Side-chain changes in a minibinder against a CVNH domain-containing protein

The target was a CVNH domain-containing protein from Alphaproteobacteria, or possibly one domain of it: MRIALLLALGCATPAAADVWTFETPSENIQCVVGMGHDSSDLECTIIERHGPPAAARPAGCTSDWGHTFLMYDRGPVRMSCAPVNAGRGGFDRADYGVTGEFGGFTCHSSREGLECRNLDGHGFFLSRARQTVF

The starting design was an 87-residue minibinder: MSEEERERRREEAREQFAADVEDVLEIRRSFLETGDLSPEQEEKLEEIVRYLAENADFATDEEQRRNQALVEVIAKLMKEQRFRRQQ

This is the structural model for those sequences.
Amino acid sequence: MRIALLLALGCATPAAADVWTFETPSENIQCVVGMGHDSSDLECTIIERHGPPAAARPAGCTSDWGHTFLMYDRGPVRMSCAPVNAGRGGFDRADYGVTGEFGGFTCHSSREGLECRNLDGHGFFLSRARQTVF
Amino acid sequence: MSEEERERRREEAREQFAADVEDVLEIRRSFLETGDLSPEQEEKLEEIVRYLAENADFATDEEQRRNQALVEVIAKLMKEQRFRRQQ
């Protein structure tokens, strides 16, 4: 009856640092995940978007605004004032209906859009029609 | 080049890749906080790209995708740095 099942949990090698990219099937939303030793970050860019930006353009921003969203595995989402790369494709495909968990992030790809959250519950929802930060 | 030598090069490249990812992520965080890349940080990013190019022939398809992901992060950083310096 006594089977000492030893799981080598205490000796598990930490995952090596890695970088991963993915995009939605329309190729309109492209993301980069960095998974480091101490923390991870996720940056997603929506190429074509409509409607007001999720936050007001900062006074010093003279580049594209409302397209790029960054968060660490904990903490609030930040938006970037940066030119949008017009190139599409070449990223791994996050098929509609798929939920991925990686680096402390959870992302769900659907026909309505892409939603990503971090360990603190902060995140964003991106679609052509609407972009929100939470 | 022998099969053993190709595998050795591949193993070395895998170890270097993880270290380079750590460096790139740290540089990215610094850039997001300061808005600038130091000359040393720019040189490090360029060294990483050069190393990835030199070892491309030994990479598996999956390693090539990971390498390209890292190159994309670096390219975006360098593009943002150039844009900000033109402002």
């Amino acid at each position: 009856m006594r089977i000492a099942l030893l799981l080598a949990l205490g000796c598990a090698t930490p995952a090596a640092a890695d970088v991963w990219t993915f995009e939605t099937p329309s190729e309109n939303i492209q993301c980069v995940v960095g998974m480091g030793h101490d923390s991870s970050d996720l940056e997603c860019t929506i190429i074509e978007r409509h409607g007001p930006p999720a936050a007001a353009r900062p006074a010093g921003c003279t580049s594209d605004w409302g397209h790029t969203f960054l968060m660490y595995d904990r903490g609030p989402v930040r938006m970037s004032c940066a030119p949008v790369n017009a190139g599409r494709g070449g990223f791994d495909r996050a098929d509609y209906g798929v939920t991925g968990e990686f680096g402390g992030f959870t992302c769900h790809s659907s026909r309505e859009g892409l939603e990503c959250r971090n360990l603190d519950g902060h995140g964003f929802f991106l679609s052509r029609a609407r972009q929100t930060v939470f | 080049m022998s099969e053993e030598e190709r595998e050795r090069r591949r193993e070395e490249a895998r170890e270097q890749f993880a270290a380079d990812v750590e460096d790139v992520l740290e540089i990215r965080r610094s850039f997001l906080e300061t808005g600038d890349l130091s000359p040393e940080q720019e040189e490090k990013l360029e060294e990483i790209v050069r190393y990835l190019a030199e070892n491309a022939d030994f990479a598996t398809d999956e390693e090539q995708r990971r390498n390209q992901a890292l190159v994309e992060v670096i390219a975006k950083l360098m593009k943002e740095q150039r844009f900000r310096r033109q402002q």

The site was a set of target strands and their adjoining loops, with hydrophobic residues (V19, V32, L70) lying among charged ones (D18, D41, E43, R78). Binder helix 1 reached from target A17 past H37 and D41 to R78, while helix 3 ran from target D18 and V19 across V32 and E43 to P83. Every structure and binding effect described here was predicted by computation, not measured.

1. The first candidate was E22D/E33D, both in helix 1. Binder E22 lay against target A17, G36 and H37 and hydrogen-bonded to the H37 backbone, while E33 only grazed target R78. Predicted binding remained comparable to the start, which was retained. D22 kept the backbone bond without the packing, D33 formed a salt bridge with R78, and binder E80 left target A82. Small gains and losses may have cancelled.

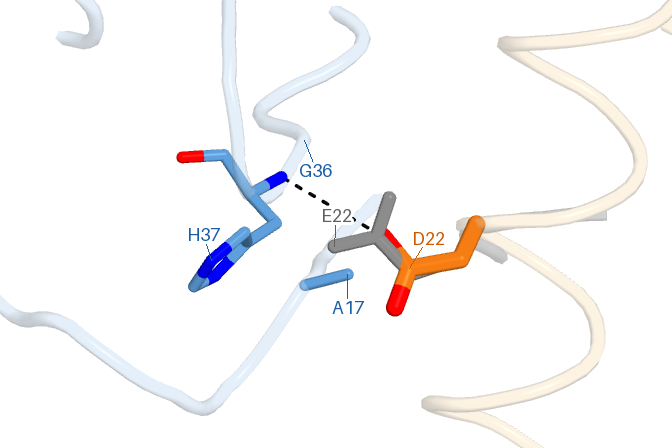
E22D beside target A17, G36 and H37, with the old side chain in gray, the new one in orange and target residues in blue. Each close-up shows one of several predicted models, with close polar atoms joined by dashes; the discussion ignores those that don't recur across predictions.

2. Next came E33D alone, shortening the acid at the fringe of target R78. The modelled complex appeared as stable as the starting one, and the change was set aside. This time D33 only brushed R78, so its earlier salt bridge was probably not a dependable feature.

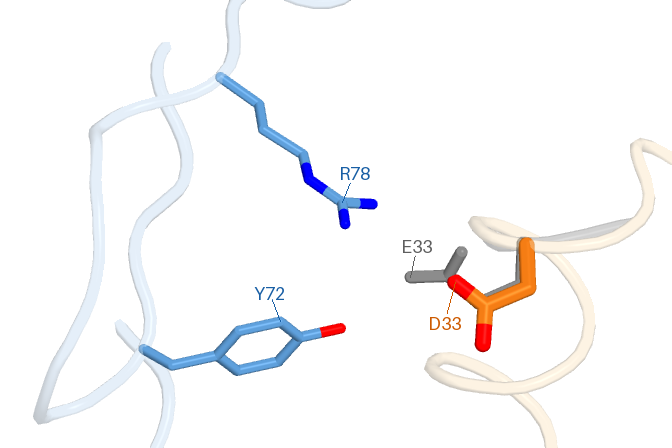
E33D with target Y72 and R78.

3. A18E replaced a helix 1 alanine that scarcely reached target A16 and A17. The computed result was parity with the start, so alanine stayed. E18 packed against A16, but binder R66 lost its salt bridge to target D18 and binder K76 its hydrogen bond to target T45, possibly offsetting the added contact.

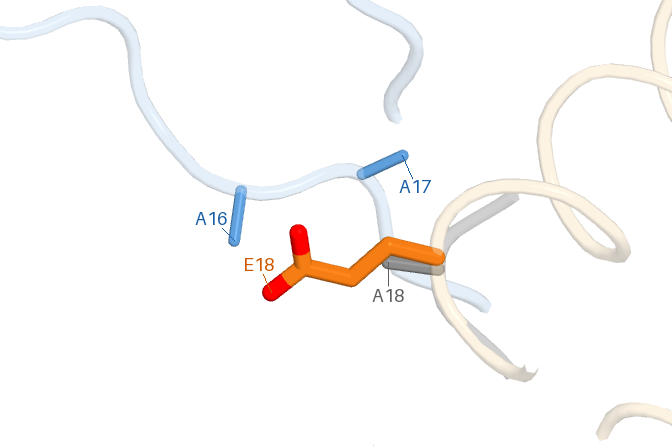
A18E next to target A16 and A17.

4. E22D/L32E shortened the acid facing target H37 and replaced a leucine that rested on target L70 and hydrogen-bonded through its backbone to target R78. The pair was classed as neutral for predicted affinity and was not kept. D22 bonded to and packed against H37, while E32 made a salt bridge with R78. A charge pair apparently could stand in for the hydrophobic contact.

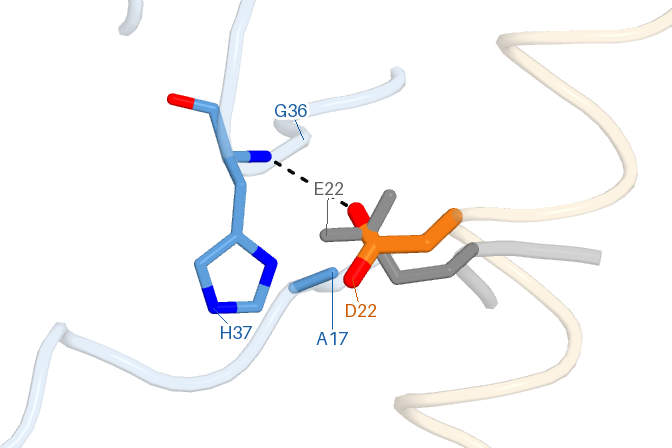
E22D near target A17, G36 and H37.

5. L25Q put an amide in place of a helix 1 leucine lying on target G34 and M35. The change was predicted to hinder binding and was dropped. Q25 hydrogen-bonded to the G34 backbone and to target D41, but neighbouring binder residues V21 and E22 lost some packing. A polar group must shed water to enter an interface, and the new bonds may not have repaid that cost.

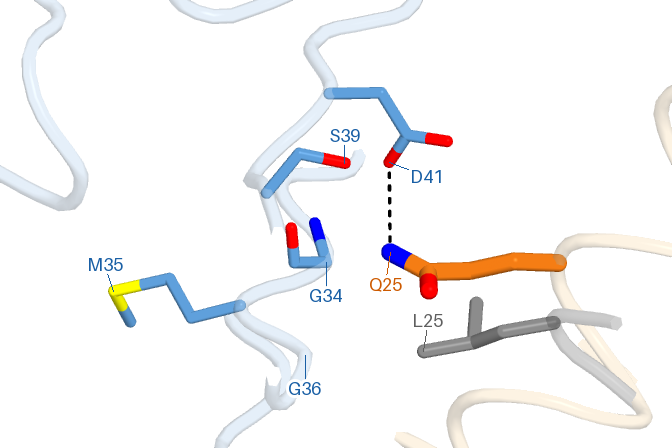
L25Q among target G34, M35, G36, S39 and D41.

6. V21A trimmed a helix 1 valine that contacted target A17, D18 and V19. As far as modelled binding went, it was neutral, and the start remained the best design so far. A21 reached only A17, but binder L25 picked up target V19, which may have compensated.

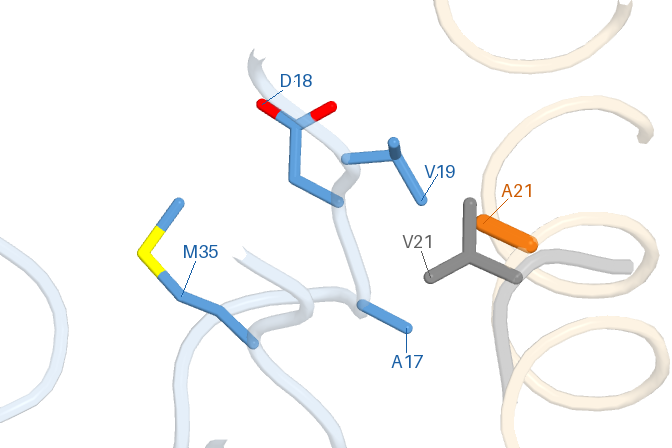
V21A with target A17, D18, V19 and M35.

7. A18T/E22T placed threonines at the alanine bordering target A16 and A17 and at the glutamate on target A17, G36 and H37. Predicted binding remained comparable, and neither change was adopted. T18 packed against A16, while T22 lost the hydrogen bond and only skimmed A17 and H37. The bond to H37 therefore looked dispensable, at least in this pairing.

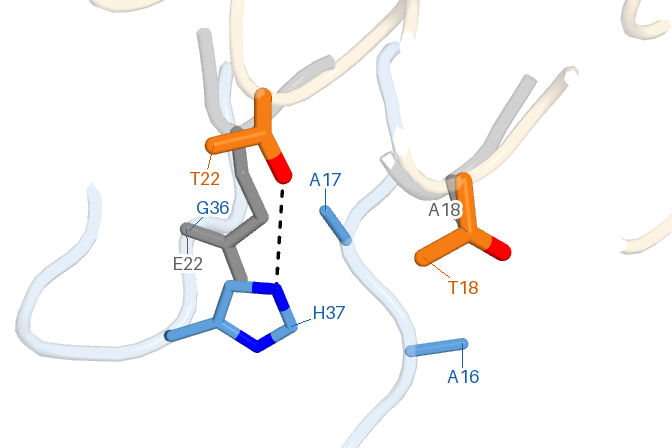
A18T/E22T beside target A16, A17, G36 and H37.

8. V21I added a carbon to the valine on target A17, D18 and V19. The modelled complex appeared more stable than the start, making this the best design so far. I21 contacted A17 and D18, and binder E72 gained target F91, although binder E22 and L25 each lost contacts. These shifts did not clearly explain the gain. Isoleucine may simply have fitted better, though the neutral alanine argued against a simple rule of size.

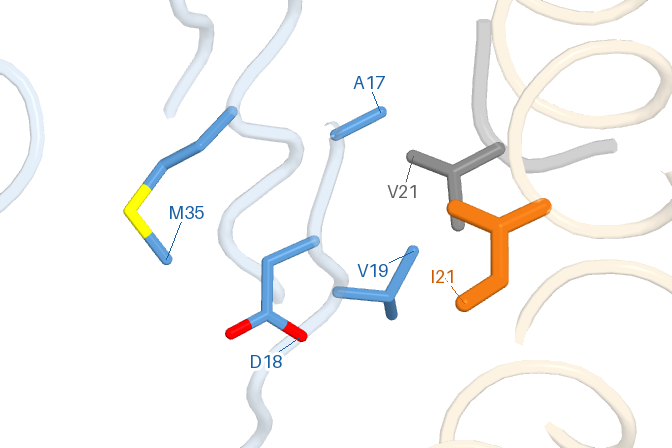
V21I with target A17, D18, V19 and M35.

9. With I21 carried forward, A69V enlarged a helix 3 alanine sitting against target V19, W20 and T21. The prediction was parity with the best design so far, so A69 stayed. V69 kept V19 and W20, while binder E72 traded target F91 for a salt bridge with target R88. The interface seemed able to absorb this modest extra bulk without profiting from it.

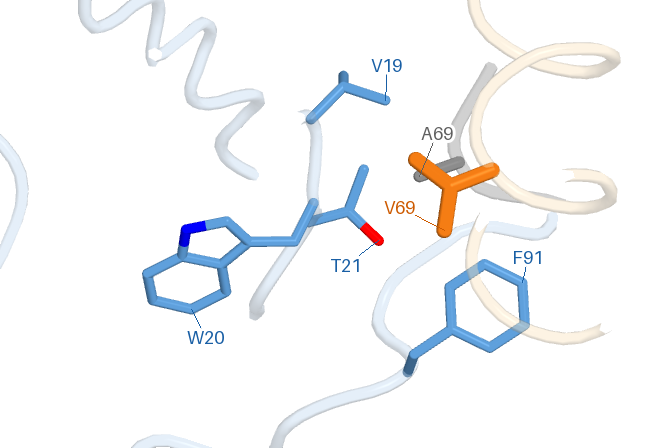
A69V facing target V19, W20, T21 and F91.

10. R28L/K76Q removed a positive charge from each contacting helix. Binder R28 formed salt bridges with target D41 and E43, while K76, in this design, made only glancing contact with target E43, T45 and P83. The pair was classed as strongly reducing predicted affinity and was discarded. The binder could not be placed reliably, so no new contacts could be read. Losing charge complementarity with the acidic patch was a plausible cause, but the share of each change was unknown.

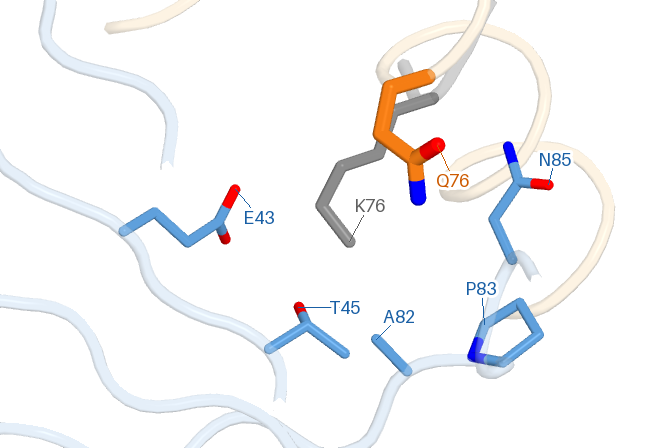
K76Q, with the variant laid onto the earlier design's pose, near target E43, T45, A82, P83 and N85.

11. E72P put proline into helix 3, where the glutamate leaned on target F91. The change was predicted to help binding, and it joined V21I in the best design so far. P72 packed against target G90 as well as F91, and binder K79 moved from target P83 to N85. Proline usually strains a helix, but here its compact, nonpolar ring may have suited the glycine and aromatic ring of the target loop.

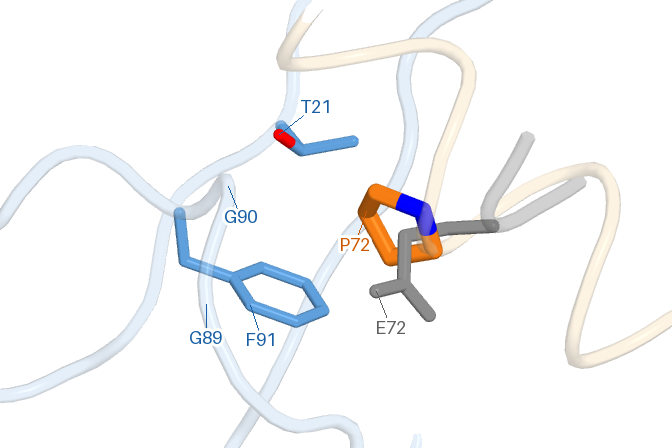
E72P with target T21, G89, G90 and F91.

12. E22D/E80K changed the glutamate bonded to target H37 and a helix 3 glutamate resting on target P83. For computed binding the pair was detrimental, and it was dropped. D22 preserved the H37 contacts, and K80 packed against target A82 and formed a salt bridge with target E43, so the contacts did not explain the loss. E22D had been tolerated in earlier pairs, which cast suspicion on E80K without isolating it.

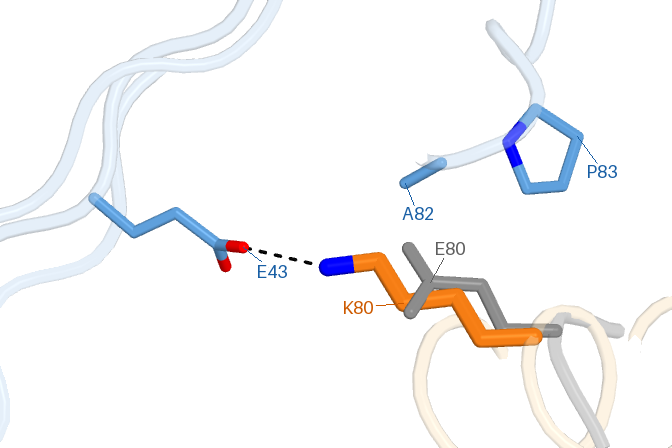
E80K near target E43, A82 and P83.

13. E33K/K79Y came next. By now binder E33 had a hydrogen bond to target Y72 and a salt bridge to target R78, and K79 lay against target N85. Predicted binding deteriorated sharply, and the pair was rejected. K33 hardly reached Y72, Y79 stayed on N85, and binder K76 lost its salt bridge to target E43. Reversing the charge beside R78 was a likely contributor, although the bulky tyrosine could also have mattered.

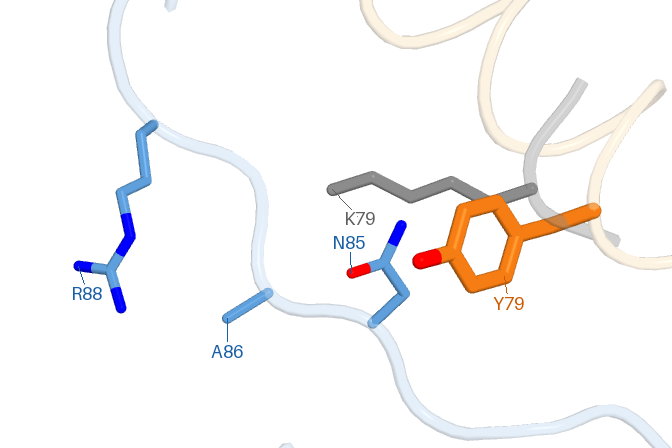
K79Y beside target N85, A86 and R88.

14. F83Y added a hydroxyl to the helix 3 ring that covered target S63 and P83. The modelled complex appeared as stable as the best design so far, which kept its phenylalanine. Y83 retained the packing and hydrogen-bonded to the backbone of target T62 and S63. Those bonds may have been worth little more than the ones to water that they replaced.

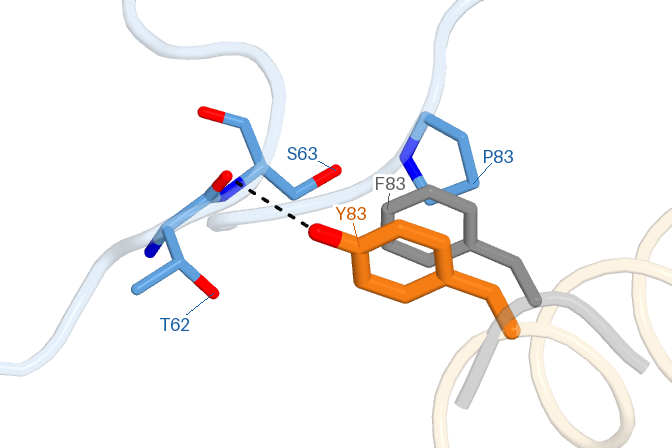
F83Y with target T62, S63 and P83.

15. L70F enlarged the binder's own L70, a helix 3 residue touching target V19. The computed result was a large loss, and leucine stayed. F70 reached target D18 as well as V19, but binder P72 came off target F91 and binder E80 sat close to the like-charged target E43. The rigid ring may have shifted how the helix lay on the target.

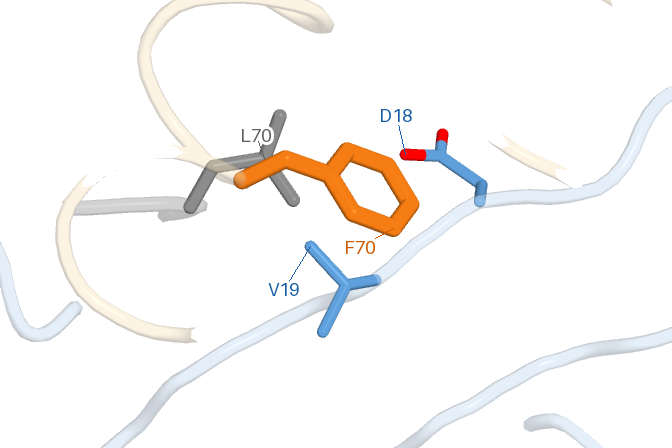
L70F against target D18 and V19.

16. K76E reversed the charge of the lysine that now formed a salt bridge with target E43. It was classed as greatly lowering predicted affinity and was discarded. E76 instead made a hydrogen bond to target N85 and a salt bridge to target R88. These new partners apparently could not make up for losing the E43 pairing and bringing another acid near that patch.

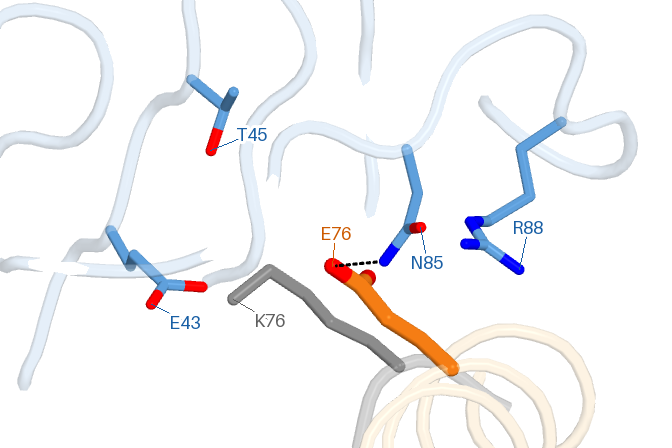
K76E among target E43, T45, N85 and R88.

17. K76L/Q87T replaced the same lysine opposite target E43, along with the terminal glutamine that hydrogen-bonded to target T62. The pair was expected to hinder binding and was not kept. L76 packed against target N85, and T87 had no lasting contact. Either lost polar interaction could have been responsible, though the result fitted a preference for positive charge at binder position 76.

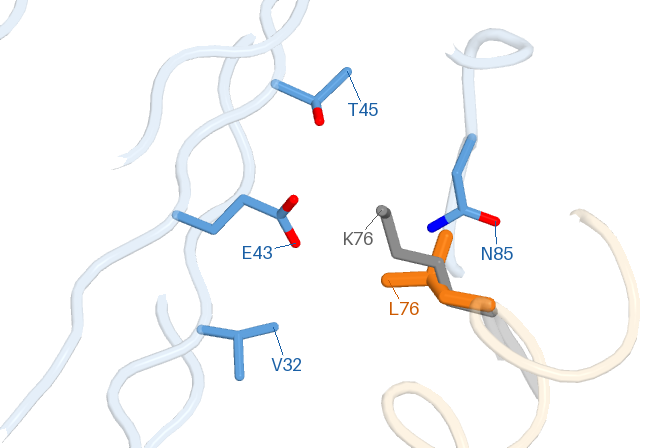
K76L with target V32, E43, T45 and N85.

18. A69L put a longer branched side chain where alanine sat against target V19 and T21. For modelled binding it was severely detrimental, so alanine remained. L69 touched only V19, and further along helix 3, P72, V73 and E80 lost their packing on target F91, V32 and P83, respectively. Since valine had been tolerated before P72 was introduced, the space probably had limited slack, and leucine may have propped the helix away.

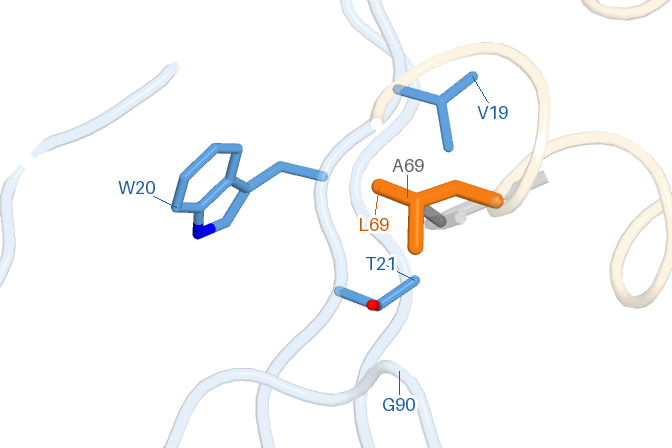
A69L facing target V19, W20, T21 and G90.

19. L32F/Q68K changed the helix 1 leucine on target L70 and a helix 3 glutamine at the edge of target G90. Predicted binding improved, and both changes were kept. F32 spread across target D41, E43 and L70, while K68 still only grazed G90. Binder L25 regained target G34 and binder R28 packed against target V32, although binder E80 came near the like charge of E43. The broader ring was the more visible explanation, but neither change was tried alone.

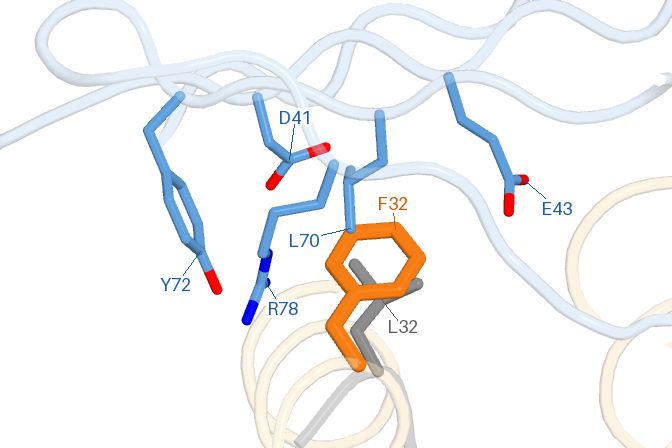
L32F with target D41, E43, L70, Y72 and R78.

The best design overall carried V21I/L32F/Q68K/E72P, had a confidently modelled interface, and was predicted to bind far better than the start: MSEEERERRREEAREQFAADIEDVLEIRRSFFETGDLSPEQEEKLEEIVRYLAENADFATDEEQRRNKALVPVIAKLMKEQRFRRQQ

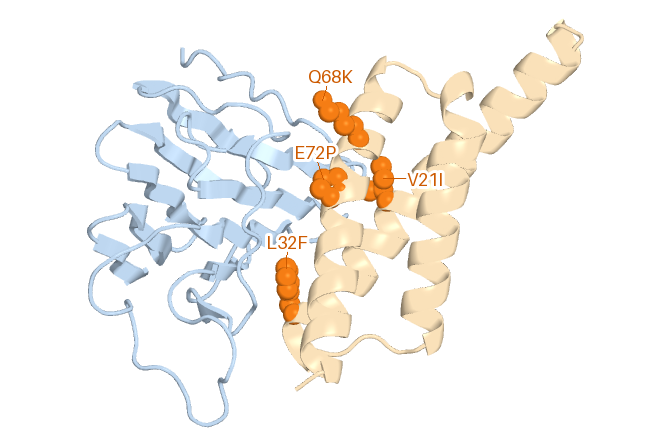
The whole final complex, with the target in pale blue, the binder in pale orange and the side chains that differ from the start as orange spheres.

For this target, the predictions favored a binder with positive charges facing the acidic patch. In the final model, binder R28 and R29 paired with target D41, and binder K76 with target E43. The evidence was most direct for K76, since R28 was changed only alongside it and R29 never was. An acid at binder position 33, opposite target R78, also looked preferable to lysine, though lysine was seen only in a pair.

Around those charges, the predictions favored nonpolar side chains of the appropriate shape. On helix 1 that meant isoleucine at 21 against target A17, leucine at 25 over target G34 and, together with K68, phenylalanine at 32 against target L70. On helix 3 it meant a small residue at 69 and leucine at 70 beside target V19, proline at 72 against target F91, and either phenylalanine or tyrosine at 83 on target P83. Binder positions 18 and 22 appeared more forgiving.

The predictions disfavored glutamine at binder position 25, leucine at 69, phenylalanine at 70, loss of the positive charge at 76, and the pairs that put lysine at 33 or 80. Several candidates gained hydrogen bonds or salt bridges with no predicted benefit, so the better guide seemed to be whether both helices kept their packing and their existing charge partners.